The target is a 2Fe-2S ferredoxin-type domain-containing protein from Ecdysozoa.

Target sequence: MYSFYTFRVEVTFVRANGERVKAKGKIGDSLLDVIVNNNIDFEGFGACEGTLTCSTCHLIFAKPDYDRLPEKPSDEELDMLDLAYELTDTSRLGCQITLSKDLQGLEVRVPATINDARS

Starting minibinder: NAAERRIRFNIRVFLTEARKRIRKVYERSRGSKALRRIKLKEAAHKIRKRLGRLLAHIARIIAAHQ

Backbone model:
């Protein structure tokens, strides 16, 4: 009954080793929210807790998925992205991407190297 | 004290990223003191904005712990 009312969007996170992790989030969740709310353990991921003060929520898209994203990264996101390891032309910070119905089935890669802010 | 550890961790993350930005400025401005000064001013401005976001986040952590 309420599942129609709380529209869910499925996203797949692909680890560097090829493991595929499917997770669901609500419209309005960021990709970081999806990872946190589903208790997905990507060690060191999202260290700044979505405040756009780190580059550890770096996600890599295939071009078709990248082109589905509705908004371009802000100057602040681009500045933080510049610090990420494994930066690509289709990289974004997951805390800055908000789920919508148009992103159903989105696939995103988690880079092998995440900034180690813990050391 | 979980809130204190969380706050210290966020500060360490901020400082780590700020140092990385400064390193990149030096690397990308090698051989030009004028370019370096311009880029350092830009970096300082962006780091101050990040500090504002960090302080707001710390305030939220404190409020949530009470």
């Amino acid at each position: 009954m309420y599942s129609f009312y709380t529209f869910r969007v499925e996203v797949t996170f692909v680890r560097a080793n090829g493991e595929r992790v499917k997770a669901k989030g609500k419209i309005g969740d960021s990709l970081l929210d999806v990872i946190v709310n589903n208790n997905i353990d990507f060690e060191g991921f999202g260290a700044c807790e979505g405040t756009l003060t780190c580059s550890t929520c770096h996600l890599i898209f295939a071009k078709p998925d990248y082109d589905r994203l509705p908004e371009k990264p802000s100057d602040e996101e681009l500045d933080m992205l510049d610090l990420a390891y494994e930066l690509t032309d289709t990289s974004r910070l997951g805390c800055q991407i908000t789920l919508s119905k148009d992103l159903q089935g989105l696939e995103v890669r988690v880079p092998a190297t995440i900034n180690d802010a813990r050391s | 004290n979980a809130a204190e550890r969380r706050i210290r961790f966020n500060i360490r993350v901020f400082l780590t990223e700020a140092r990385k930005r400064i390193r990149k400025v030096y690397e990308r401005s090698r051989g030009s003191k004028a370019l370096r000064r311009i880029k350092l001013k830009e970096a300082a401005h962006k780091i101050r904005k990040r500090l504002g976001r960090l302080l707001a986040h710390i305030a939220r952590i404190i409020a949530a712990h009470q």

All structures and binding effects described here are predicted by computation, not measured at the bench.

What does R6I, in the binder's first helix, do? Predicted binding is essentially unchanged, and the starting design remains the running best. Isoleucine gives up arginine's salt bridge and packing with target E49, and binder N10 loses its hydrogen bond to that residue. New contacts from binder E17 and K20 around target S55 may compensate.

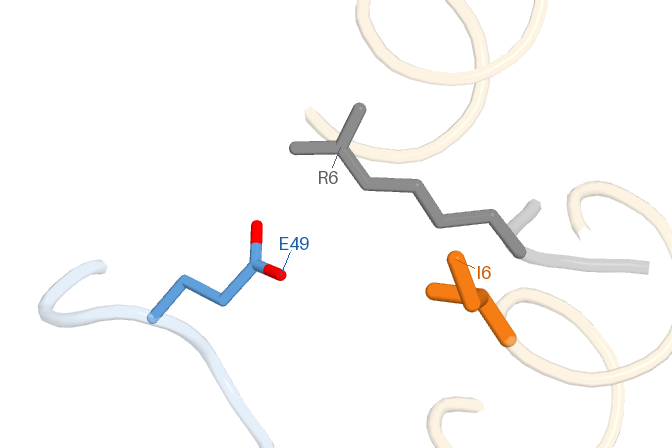
R6I beside target E49, with the old side chain gray, the new one orange and target residues blue. Only one of the repeated predictions is pictured each time, with dashes for its possible hydrogen bonds; the description keeps to bonds found in a majority of the models.

How does E17D, in the same helix, fare? It ranks worse. Aspartate keeps glutamate's hydrogen bond to the backbone of target S55, but loses the bond to its side chain and the contact with target C54. The shorter arm may hold the charge where it is less well satisfied.

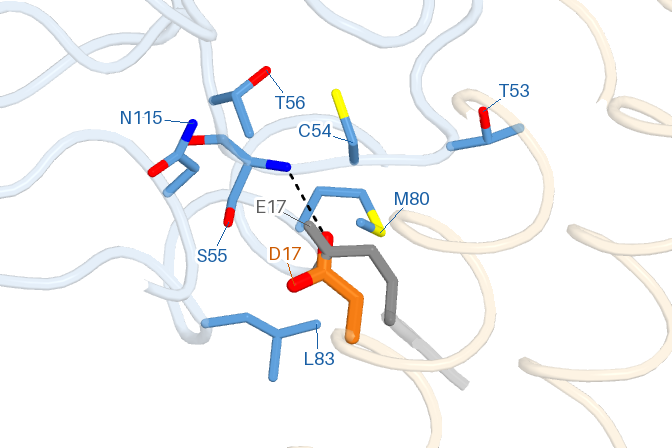
E17D with target C54, S55, M80 and L83.

What follows from K20E, a turn further along? Predicted affinity falls. Lysine donates hydrogen bonds to target N115 and the backbone of target L83. Glutamate still rests against L83 but makes neither bond, as expected of a group that cannot donate to a backbone carbonyl.

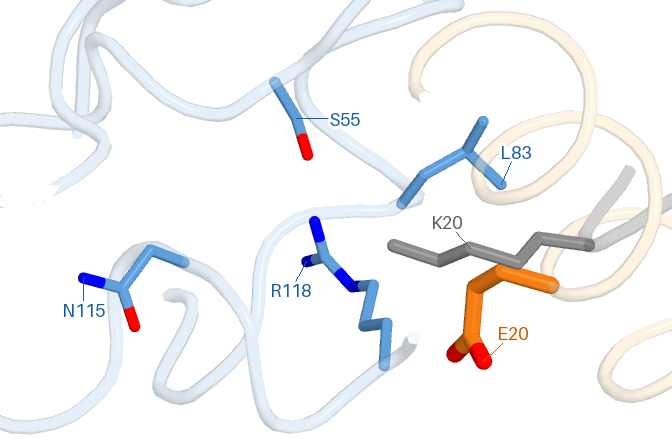
K20E with target S55, L83 and N115.

And K20Y? This replacement is predicted to diminish binding. Tyrosine also touches target L83 without making lysine's hydrogen bonds, suggesting that nonpolar contact alone is not enough here.

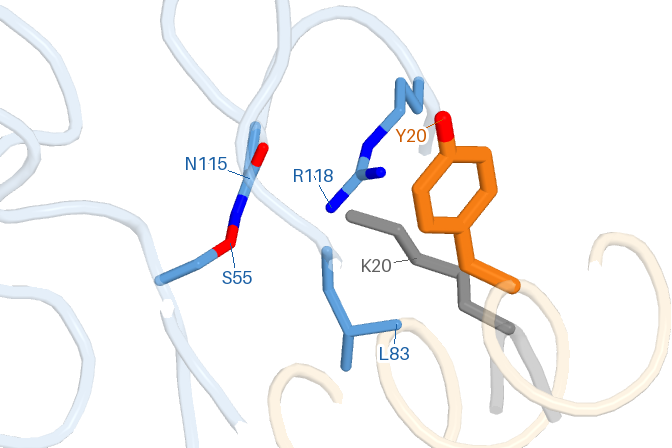
K20Y with target S55, L83 and N115.

How does K20R compare? Predicted binding is about the same, so lysine stays. Arginine preserves the bond to the backbone of target L83, and replaces the bond to target N115 with packing and a hydrogen bond at target Y85. A long, positive donor seems to suit this spot.

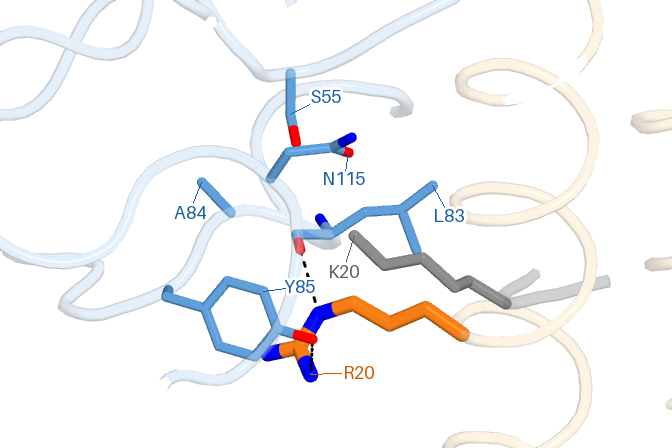
K20R with target L83, Y85 and N115.

What happens with R6N? The variant ranks worse. Asparagine has no lasting contact with target E49, and the helix's contacts rearrange: binder V13 leaves target A47, while binder F9 trades target R118 for G44. Since isoleucine does without the salt bridge, this rearrangement may be the greater cost.

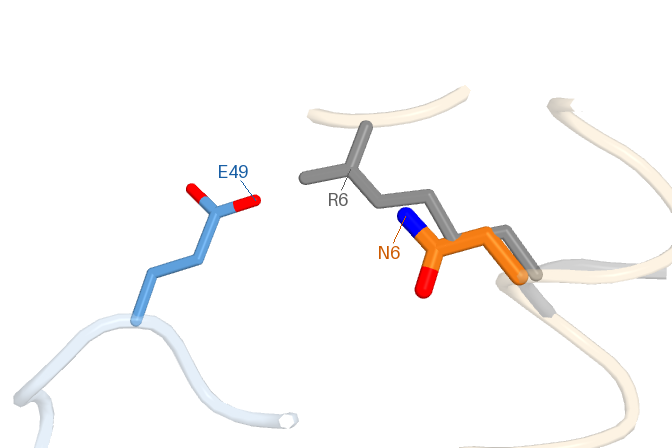
R6N near target E49, with the old binder superimposed on the new pose.

What is the effect of V13P, within the first helix? Predicted binding hardly changes, and valine is kept. Proline retains the contact with target A47 and adds target C54, while binder F9 loses target R118. The added packing may offset proline's usual strain on a helix.

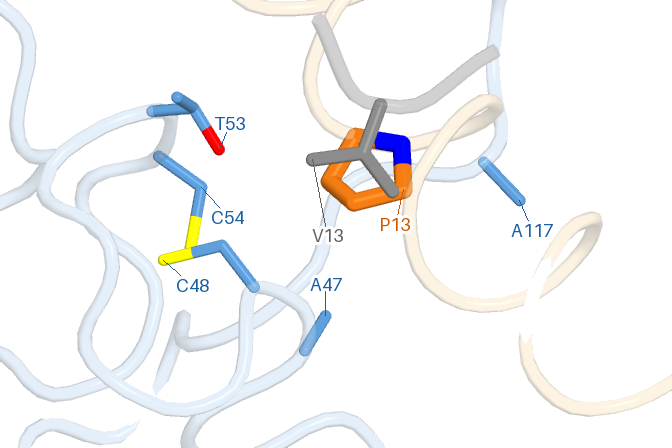
V13P with target A47, C48 and C54.

How does R6K turn out? Predicted binding is reduced. Lysine keeps the salt bridge to target E49 but not arginine's packing against it, and binder H57 loses contact with target T51. Positive charge alone apparently cannot stand in for arginine.

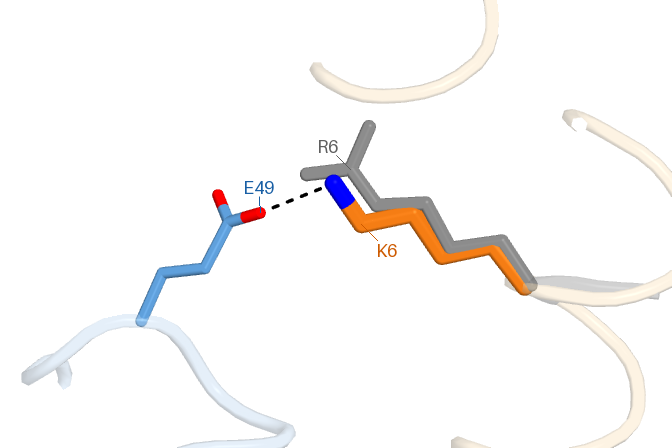
R6K beside target E49, with the old binder overlaid on the new pose.

What about R6S? Predicted affinity falls. Serine loses touch with target E49, binder V13 shifts from target A47 to T56, and binder K24 leaves target L83. Arginine's and isoleucine's bulk may help seat the helix, though the contacts do not fully explain the pattern at this position.

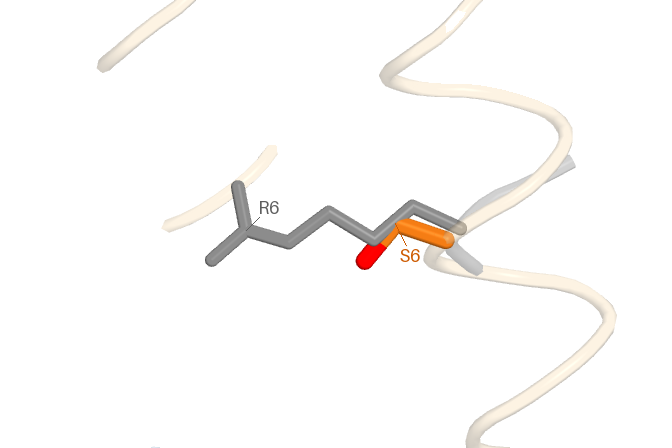
R6S, with no target residue near enough to be drawn.

What does K24D, late in the first helix, do? It ranks far worse. Lysine lies against target L83, whereas the aspartate variant yields no reliable model of the complex. Repulsion from nearby target D82 is a plausible cause, but there are no trustworthy new contacts to confirm it.

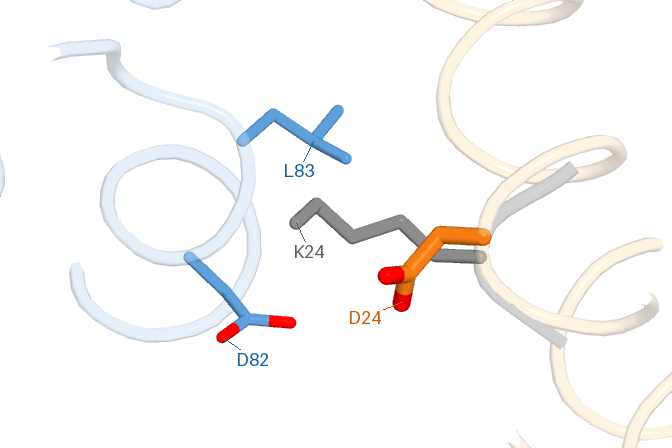
K24D with target D82 and L83.

How does R50M, in the second helix, fare? It is predicted to boost binding and becomes the running best. Methionine keeps arginine's contact with target M80 but gives up the salt bridge to target D79. Elsewhere, binder K20 gains target Y85 and binder K49 loses its salt bridge to target E76. A flexible nonpolar side chain probably suits M80 better than a charged one.

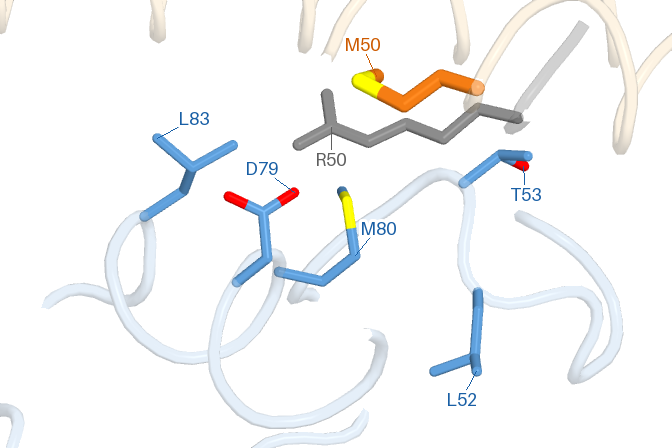
R50M with target L52, D79, M80 and L83.

What comes of adding I61N, late in that helix? Predicted binding is reduced. Both residues only graze target E49, and binder N10 loses its hydrogen bond there. That bond also vanishes in neutral variants, so the contacts explain little; asparagine may simply support the helix less well.

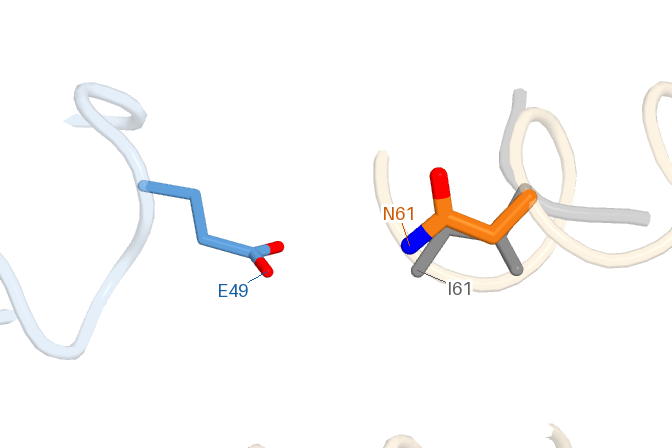
I61N near target E49.

How does K20S do on this background? It ranks worse. Lysine bonds to the backbone of target L83 and lies against L83 and Y85, whereas serine merely brushes target N115. Binder E17 also loses a hydrogen bond to target S55. Serine seems too short to do lysine's job.

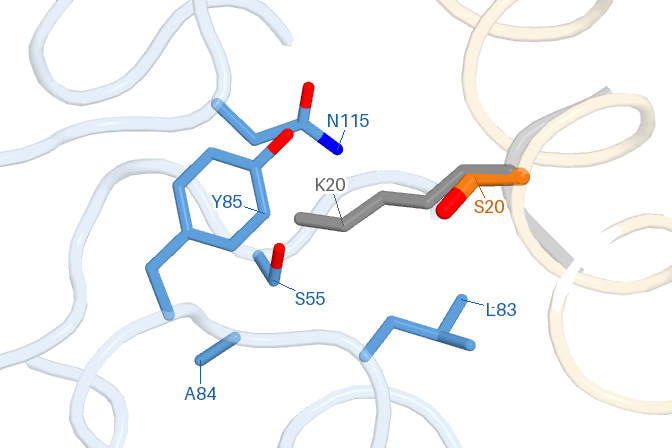
K20S with target S55, L83, Y85 and N115.

What does N10Q, in the first helix, bring? Predicted affinity rises, and this variant is the new running best. Asparagine hydrogen-bonds to target E49; glutamine instead bonds to the backbone of target A47 and nestles against target C48. The extra methylene likely lets the amide reach the loop's main chain.

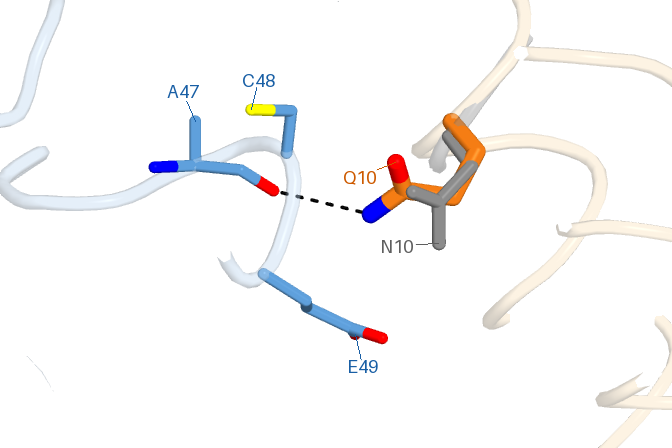
N10Q with target A47, C48 and E49.

What is the effect of R60E, in the second helix? Predicted binding is about unchanged, so it is not carried forward. Arginine only skims target T51, and glutamate makes no persistent contact, although the salt bridge from binder K49 to target E76 returns. Charge seems to matter little at this peripheral position.

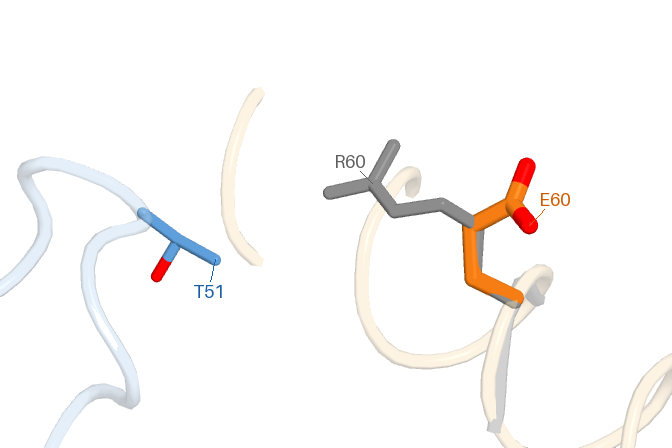
R60E near target T51.

How does E17R compare with the running best? It ranks far worse. Glutamate touches target C54 and hydrogen-bonds to target S55, but with arginine the complex cannot be modelled with confidence. The larger, oppositely charged side chain may not fit against this loop.

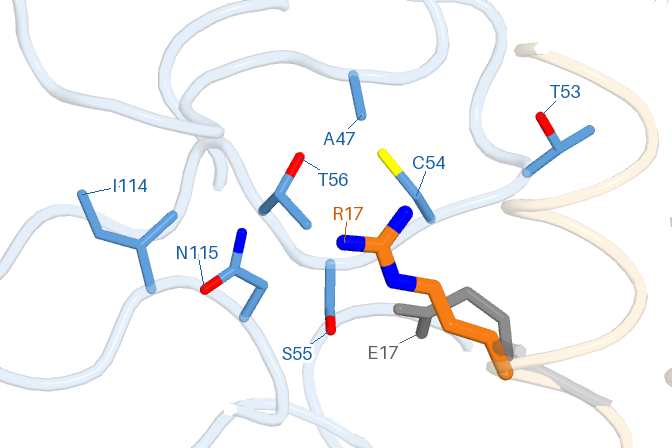
E17R with target C54, S55 and T56, the variant superimposed on the earlier design's pose.

What happens with R21M, in the first helix? Predicted binding is improved, making this the running best. Methionine drops arginine's salt bridge to target D79 and stays against target L83. Binder E17 gains contact with L83 and a bond to the backbone of target S55, and binder K49 pairs with target E76 again. As at position 50, a nonpolar neighbor seems to suit this target helix.

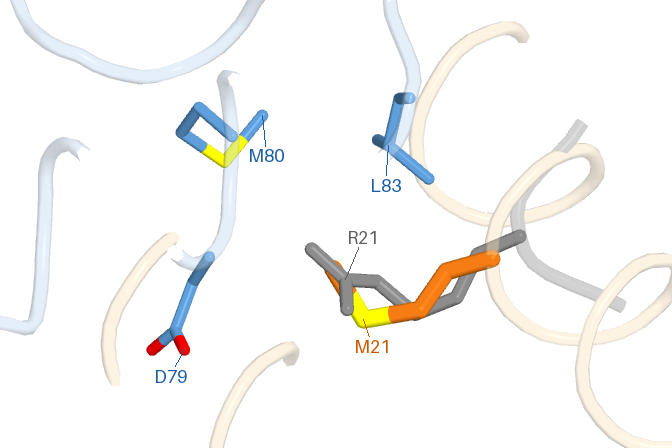
R21M with target D79, M80 and L83.

What does R12S, earlier in that helix, do? It ranks about the same, and arginine stays. Arginine has only a glancing contact with target A117 and R118, so little appears to be lost when serine makes no stable contact.

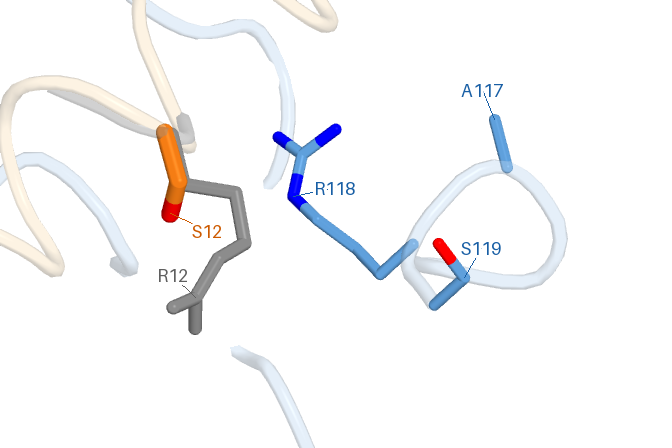
R12S with target A117 and R118.

And E17A? Predicted binding is much the same, and glutamate is retained. Alanine forfeits the hydrogen bonds to target S55 and only lightly touches target T53, C54 and L83, while binder V13 picks up C54. Glutamate's bonds may do little more than repay the cost of burying its charge, which would explain why a small neutral residue is tolerated where aspartate and arginine are not.

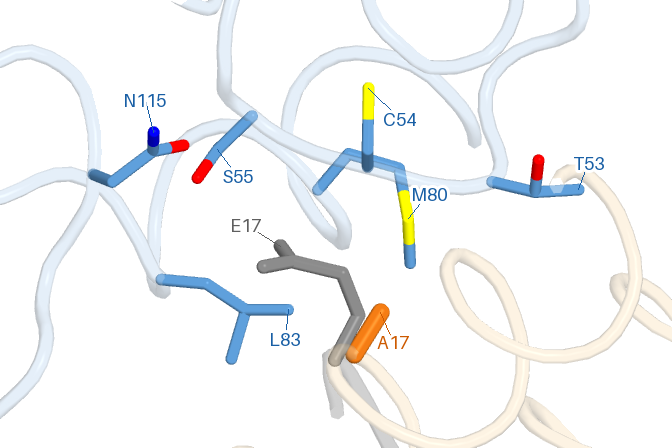
E17A with target T53, C54, S55 and L83.

The best design overall carries N10Q, R21M and R50M, and ranks far better than the start, with a confidently predicted interface.

Final sequence: NAAERRIRFQIRVFLTEARKMIRKVYERSRGSKALRRIKLKEAAHKIRKMLGRLLAHIARIIAAHQ

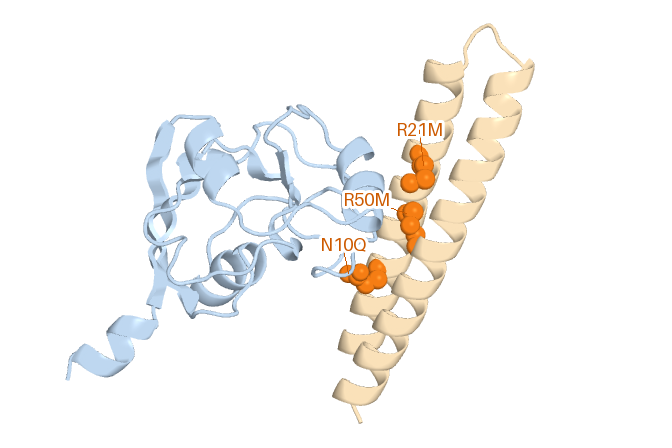
The final complex, with the target pale blue, the binder pale orange and side chains that differ from the start as orange spheres.

For this target, the predictions favor methionine at binder positions 21 and 50, against target L83 and M80, even at the price of salt bridges to target D79. They favor glutamine at 10, reaching the backbone of target A47, and a long, positive donor at 20, lysine or arginine, for the backbone of target L83. Position 17 takes glutamate or alanine, and position 6 arginine or isoleucine.

In the final model, binder F9 and V13 cover target A47, R53 and H57 hold the target loop from E49 to L52, and R28, K46 and K49 pair with target D82, D79 and E76. Of these binder residues only V13 is varied, and it tolerates proline. Positions 12 and 60 appear to contribute little.

The predictions count most strongly against arginine at 17 and aspartate at 24, where lysine rests on target L83. They also disfavor aspartate at 17; glutamate, tyrosine or serine at 20; asparagine, lysine or serine at 6; and asparagine at 61.